# Mutations at a nanobody's interface with a GGDEF domain-containing protein

The target is a GGDEF domain-containing protein from Bacteria, and the binder is a nanobody, numbered sequentially along its chain.

Target sequence: MEEAMKMDLYRYQRYGVPFSISVFYSDSSEVVDVIDRFTRTTDTVVKLDTHVFCVIYGNTGYEEAFKASENILYDMKNEHPHAKVSAGMTSVTTSDIPKDMLQRALHNLGHAIKNDESSVEDDGVIDYLVQNMFNYVN

Starting nanobody sequence: QVQLVQSGGGLVQAGGSLRLSCAASVRISSLNGMGWYRQAPGKQRELVADIFSSGRTNYADSGKGRFTISRDNAKNTVYLQMNRLKPEDTAVYYCHALLLGDGFTSAWGQGTQVTVSS

Predicted starting complex, target first:
């Protein structure tokens, strides 16, 4: 896991190139077995457990990563409408190490799972968007 | 942390039945999923069956129709009923639990040997 983010974290620390991750959970082996069909060729997919996988979005800020995560979830639900699919997303911030990002994404995933419907969660969709705009403007 | 204690298993003749049990140290209603995996010598660990908080169950083709996963929230235990056992079912069986919440926990039981003689 840490090795998969190593170059993205280096590019952020050295050059300010943003990246984001989403951790996906599904209760369906049908979804998990074909995850690569729902991700882009530029995405890095890391399996964390039999039903849990991380997607790394290189050179991708919060807004684009959230849309990418929603698109993946939408495509999965469209093909497997009875499967539960949930995601927790985060974007790299100052002083992150890979463990920090993974812990935030997993925390957000836990909130998404508590919903009865499939969803993508971050630090709060509205709150996170407002917080990111203030961080970039300020 | 999640602790898993397995019981059951042993030696059985082909065509027989066994029930494996896995007791959790936390309420199993709080776990996102629990399941059974098996590993034969020289092979990779493979899914046998799992059950999720949603109620969804998944079964590997090798045991579909013969194996049934179930849970008893009151006893805090997940079961694997294995019927019409074949020599190919001989393996070490492992209980697994997944908890996603304030973090990520993937816990494994100690393993139990199932041996099916012809």
């Amino acid at each position: 896991m840490e090795e998969a983010m190593k170059m993205d974290l280096y590019r952020y620390q050295r050059y300010g190139v943003p990246f984001s991750i989403s951790v996906f959970y599904s209760d369906s082996s049908e979804v998990v077995d074909v995850i690569d069909r729902f991700t882009r060729t530029t995405d890095t997919v890391v399996k964390l457990d039999t039903h849990v996988f991380c997607v790394i979005y290189g050179n991708t800020g919060y807004e684009e990563a959230f849309k990418a995560s929603e698109n993946i979830l939408y495509d999965m639900k469209n093909e497997h409408p009875h499967a539960k699919v949930s995601a927790g997303m985060t974007s790299v911030t100052t002083s992150d190490i890979p463990k920090d990002m993974l812990q935030r994404a997993l925390h957000n995933l836990g909130h998404a799972i508590k919903n009865d419907e499939s969803s993508v969660e971050d630090d709060g969709v509205i709150d996170y968007l407002v917080q990111n705009m203030f961080n970039y403007v300020n | 942390q999640v602790q898993l204690v397995q019981s059951g298993g042993g030696l059985v003749q082909a065509g027989g039945s066994l029930r494996l049990s896995c007791a959790a140290s936390v309420r199993i209603s709080s776990l996102n999923g629990m399941g059974w995996y098996r590993q034969a010598p020289g092979k990779q660990r493979e899914l046998v069956a799992d059950i999720f908080s949603s109620g969804r169950t998944n079964y590997a083709d090798s045991g579909k129709g013969r194996f049934t996963i179930s849970r008893d929230n009151a006893k805090n235990t997940v079961y694997l009923q294995m019927n019409r056992l074949k020599p190919e079912d001989t393996a070490v069986y492992y209980c697994h639990a997944l908890l996603l919440g304030d973090g990520f926990t993937s816990a494994w039981g100690q393993g139990t040997q199932v041996t099916v003689s012809s």

Every structure and every binding outcome here is computed from models of the two proteins together; none has been measured.

## F52W

F52 sits in CDR2 of the starting design, where its ring packs against Y25, D27 and H51 of the target. What happens if F52W swaps this aromatic side chain for a larger one?

The variant is predicted to destabilize the complex, and by a large margin, so F52 stays. The model finds no placement it can trust for W52, which means no new contacts can be read. Both residues are aromatic, so the likelier problem is size: the wider indole may not fit in the space that phenylalanine occupies.

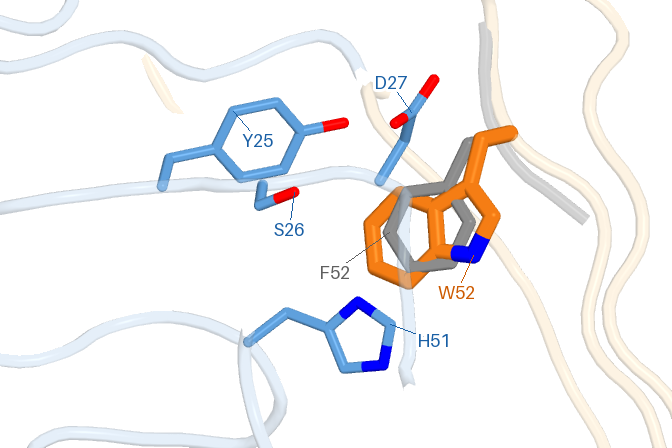
Close-up of F52W near the target's Y25, D27 and H51, with the old side chain in gray, the new one in orange and the target's residues in blue. Here and below, any dashes link polar atoms that lie close in one sampled model; some don't hold up in repeat predictions, and the text doesn't count them.

## D50S

D50, also in CDR2, hydrogen-bonds to the target's H51. Serine is polar too, but shorter and uncharged. Can D50S do the same job?

Computed binding goes down sharply, and the starting design remains the current lead. S50 has no reliable modeled position, so whether any bond to H51 survives is unknown. A plausible reason is that serine lacks the negative charge and the reach that aspartate brings to a histidine.

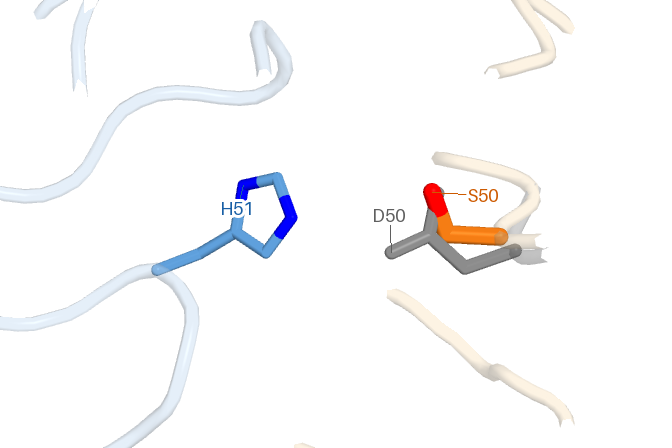
Close-up of D50S beside the target's H51, with the variant laid onto the earlier design's pose.

## R56Y

R56 lies toward the end of CDR2 and packs on the target's D27 and S28. How does the interface respond when R56Y replaces a long, positively charged side chain with an aromatic one?

The prediction barely moves: the variant scores about level with the current lead, and R56 is kept. Y56 still packs on D27 and S28 and adds a hydrogen bond to S28, while the binder's H96 now packs on the target's T50. Tyrosine seems able to stand in for arginine here because it too offers both bulk and a polar group.

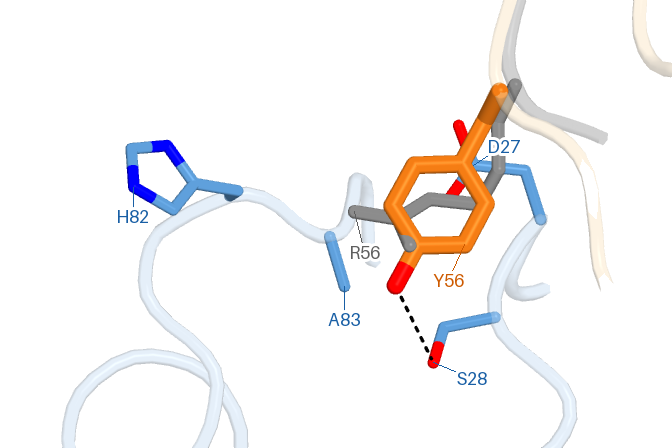
Close-up of R56Y near the target's D27, S28, H82 and A83.

## N58K

N58, another CDR2 residue, is richly connected. Its side chain hydrogen-bonds to the backbone of the target's D27 and S29 and to the side chain of S29, and it also packs on S29. What does N58K do, putting a long, charged chain in place of a compact amide?

The predicted effect is strongly negative, and N58 stays. The model gives no dependable position for K58, so the fate of each bond can't be followed. Lysine has no amide group and is longer and charged, so it is probably a poor replacement for a side chain held by several short-range contacts.

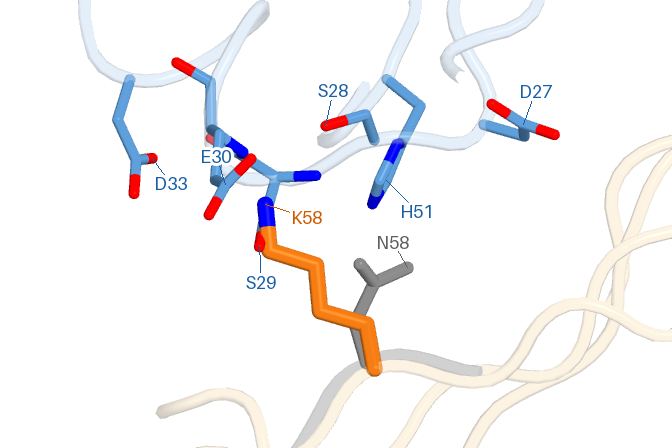
Close-up of N58K near the target's D27, S28 and S29, with the variant laid onto the earlier design's pose.

## F52T

Back at position 52, the current lead still has the phenylalanine that packs on the target's Y25, D27 and H51. What if F52T removes the ring altogether and leaves a small, partly polar side chain?

This variant comes out ahead in the prediction, by a clear step, and F52T is carried forward. T52 itself touches less, packing only on D27. Around it, the backbone of N32 gains a hydrogen bond to the target's Y25, and D50 now packs on H51 as well as bonding to it. Some contacts are lost: Y37 no longer packs on T50, L98 on V52, or L100 on I113. One reading is that a smaller residue at 52 lets its neighbors settle more favorably against the target.

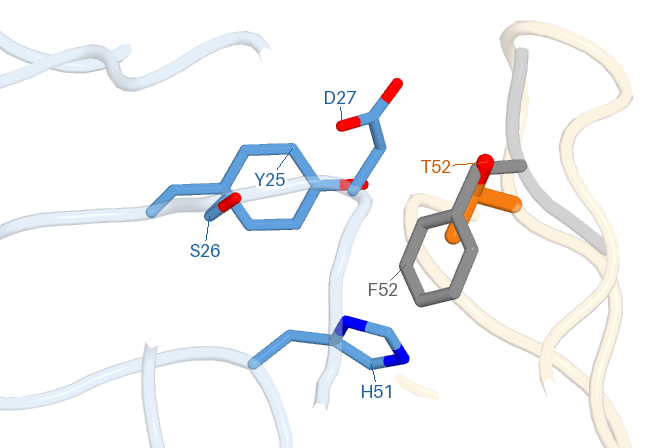
Close-up of F52T near the target's Y25, D27 and H51.

## R56K

In the current lead, which now has T52, R56 packs on the target's D27 and S28 and its side chain also hydrogen-bonds to the backbone of H82. Does R56K, which keeps the positive charge but changes the group that carries it, alter the outcome?

Hardly at all: computed binding is essentially unchanged, and the lead keeps its arginine. K56 still packs on D27 and S28, but the bond to the backbone of H82 is gone. That bond seems to contribute little to the prediction.

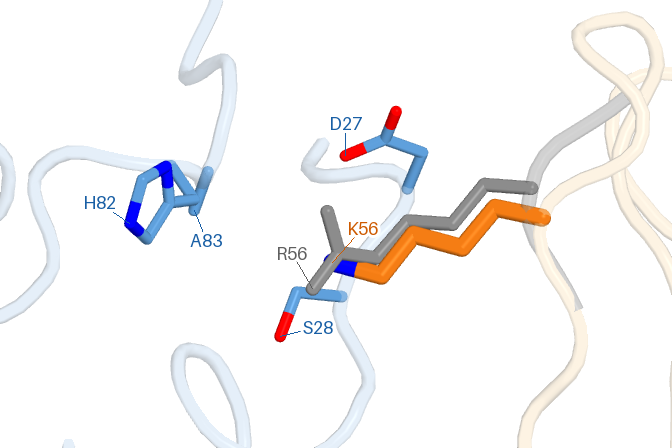
Close-up of R56K near the target's D27, S28, H82 and A83.

## N32D

N32 is in CDR1. It packs on the target's Y25, and its backbone hydrogen-bonds to the same residue. N32D nearly preserves the size of the side chain but turns a neutral amide into a negatively charged acid. Is that tolerated?

The variant falls far behind in the prediction, so N32 remains. No trustworthy placement emerges for D32. Since the two side chains are so alike in size, the added charge is the natural suspect, though the contacts can't confirm it.

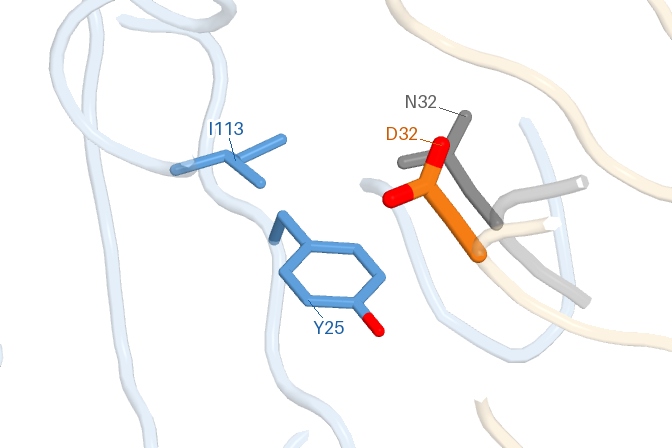
Close-up of N32D near the target's Y25 and I113.

## N58H

N58 still makes its hydrogen bonds to the target's D27 backbone and to both the backbone and side chain of S29, along with its packing on S29. Could N58H, with a ring that can also form hydrogen bonds, take over?

It is predicted to destabilize the complex severely, and the current lead is unchanged. H58 has no confidently modeled position. Being able to hydrogen-bond is evidently not enough in the prediction; histidine's bulkier ring probably can't reproduce what the compact amide does.

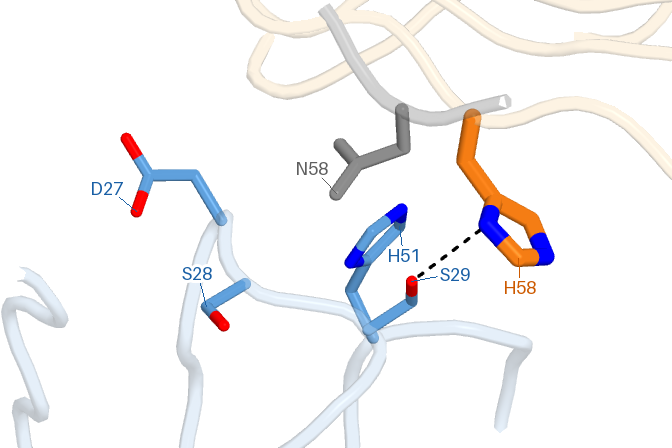
Close-up of N58H near the target's D27, S28 and S29.

## R56Y with T52 in place

R56Y has been seen with F52 alongside it. Now T52 is its neighbor, and R56 packs on the target's D27 and S28 while bonding to the backbone of H82. Does the new setting change what tyrosine does?

Again there is no meaningful difference in computed binding, and R56 stays. Y56 packs on D27 and S28, but this time no hydrogen bond to S28 appears, and the one to H82 is lost. Packing on D27 and S28 may be most of what this position offers.

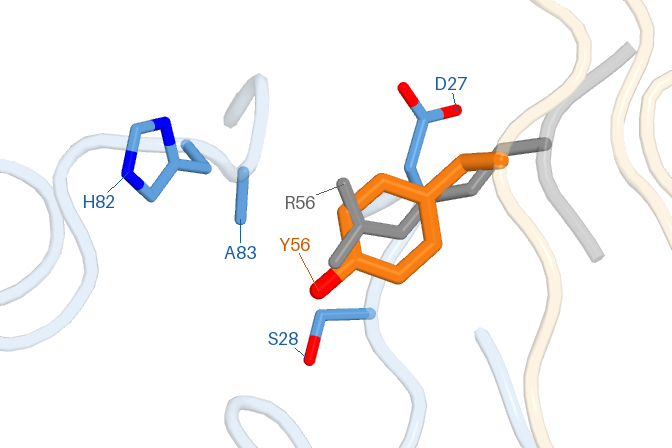
Close-up of R56Y in the T52 background, near the target's D27, S28, H82 and A83.

## R56L

What if the side chain at 56 has no polar group at all? R56L puts a plain hydrophobic residue where arginine packs on the target's D27 and S28 and bonds to the backbone of H82.

The prediction stays flat once more, and the lead is not replaced. L56 keeps only the packing on D27. In CDR3, meanwhile, L100 now packs on the target's I113 and F104 on its L106, which may offset what is lost at 56.

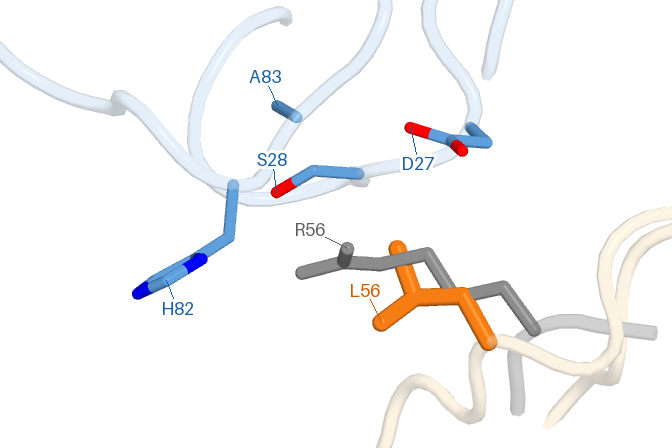
Close-up of R56L near the target's D27, S28, H82 and A83.

## N32V

N32 in the current lead packs on the target's Y25 and hydrogen-bonds to it through its backbone. N32V introduces a side chain that is uncharged, like asparagine's, but nonpolar. Is neutrality enough?

Computed binding drops steeply, and N32 is retained. The model can't place V32 with confidence. A backbone bond doesn't strictly require asparagine, so the loss suggests that the polar amide itself matters, in a way the listed contacts don't show.

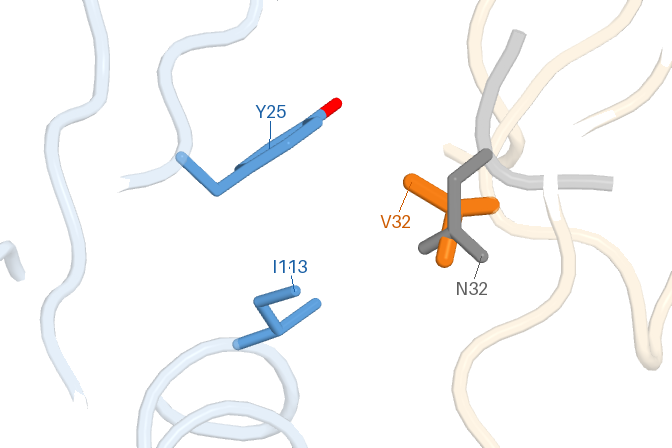
Close-up of N32V near the target's Y25 and I113.

## G33A

G33, next door in CDR1, has no side chain and makes no steady contact with the target. G33A adds a single methyl group. Does so small a change register?

It does: the variant is predicted to stabilize the complex, clearly so, and G33A joins F52T in the current lead. A33 now packs on the target's H51. The simplest explanation is that the methyl group fills a little space beside that histidine.

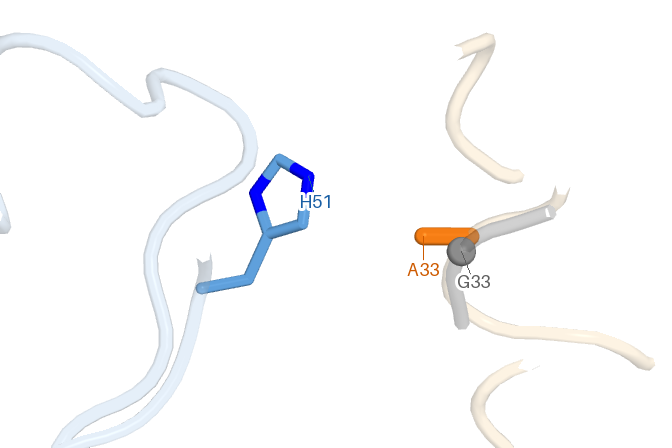
Close-up of G33A beside the target's H51.

## L98I

L98, in CDR3, packs on the target's D49. L98I keeps the same atoms but moves the branch point closer to the backbone. Does shape alone matter here?

The predicted effect is negative, plainly though not drastically, and L98 stays. I98 still packs on D49, and H96 even gains a hydrogen bond to that residue. Elsewhere, N58 stops packing on S29 and F104 on V52. The different shape of isoleucine may disturb these neighbors, since its own contact is intact.

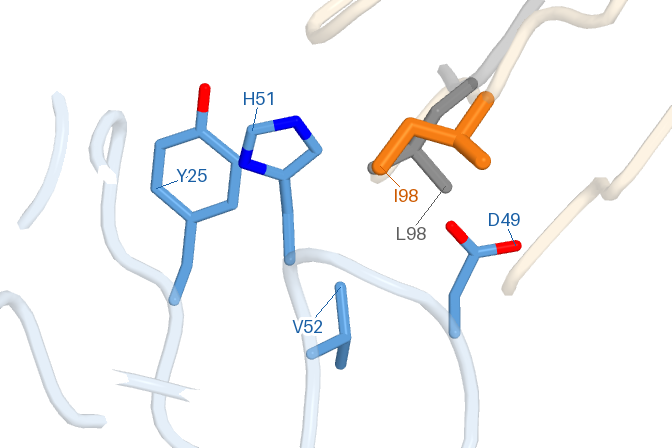
Close-up of L98I near the target's Y25, D49, H51 and V52.

## T52L

T52, carried in the current lead, packs on the target's D27. T52L offers a larger, fully hydrophobic side chain. Would more surface at this position help?

The variant comes out behind in the prediction, by a clear margin, and T52 is kept. L52 does touch more, packing on both D27 and H51. But A33 loses its packing on H51, S54 its hydrogen bond to D27, and N58 its bond to the backbone of S29, while R56 gains a bond to the backbone of D27 and L98 packs on V52. The bulkier leucine probably crowds its surroundings, costing more than its own contact returns.

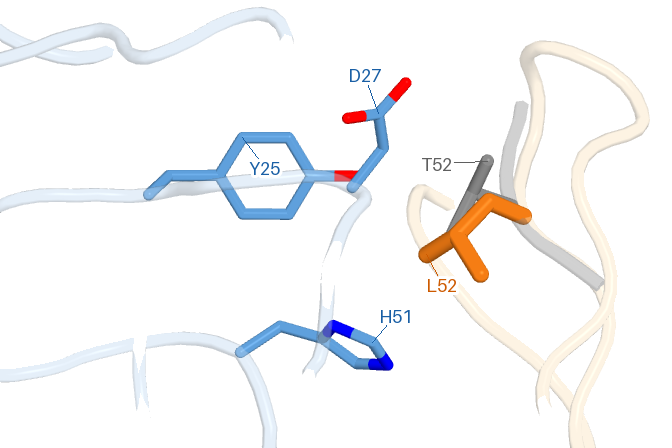
Close-up of T52L near the target's Y25, D27 and H51.

## F104N

F104, in CDR3, packs on the target's L48, D49 and V52. What becomes of that patch when F104N exchanges the aromatic ring for a small polar amide?

Computed binding falls dramatically, and F104 stays in the lead. N104 packs only on L106, and a new contact between S54 and the target's K84 does not make up the difference. Asparagine is likely too small and too polar to replace the ring against this partly hydrophobic surface.

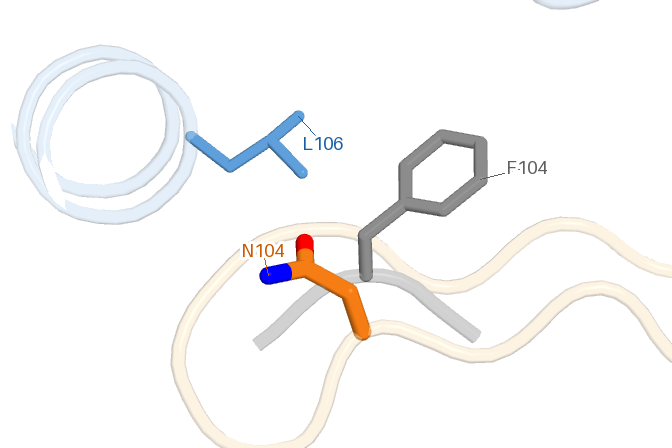
Close-up of F104N near the target's L106, with the old binder laid onto the new pose.

## The best design

The best design carries two mutations, F52T and G33A. Together they are predicted to bind far better than the starting sequence, though confidence in the modeled interface is only moderate.

Final nanobody sequence: QVQLVQSGGGLVQAGGSLRLSCAASVRISSLNAMGWYRQAPGKQRELVADITSSGRTNYADSGKGRFTISRDNAKNTVYLQMNRLKPEDTAVYYCHALLLGDGFTSAWGQGTQVTVSS

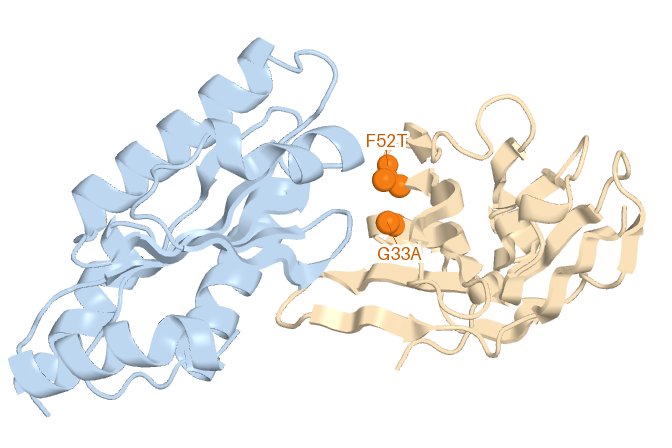
The whole final complex, with the target in pale blue, the binder in pale orange and the side chains that differ from the start as orange spheres.

## What this target wants from a binder

The predictions favor a compact polar core made by CDR1 and CDR2. Position 58 wants asparagine, whose amide bonds to D27 and S29 of the target; lysine and histidine both fail there. Position 32 also wants asparagine: neither a charged nor a nonpolar substitute is tolerated, although the contacts don't fully explain why. Aspartate at 50 suits the target's H51, and serine is a poor substitute.

Close to that core, small is better. Threonine at 52 is favored over phenylalanine, and leucine is worse than threonine, so bulk there is best avoided even when it adds contacts. Alanine at 33 gains a modest contact with H51; nothing larger was tried.

CDR3 supplies the hydrophobic side. Phenylalanine at 104 covers L48, D49 and V52, and a small polar residue should be avoided there. Leucine at 98 is preferred to isoleucine, perhaps through its effect on neighboring residues.

Position 56 is permissive: arginine, lysine, tyrosine and leucine are all predicted to perform about equally, which makes it a reasonable place to adjust other properties. Y37, S54, L100 and D102 also touch the target in the final model, but none was mutated, so their importance remains open.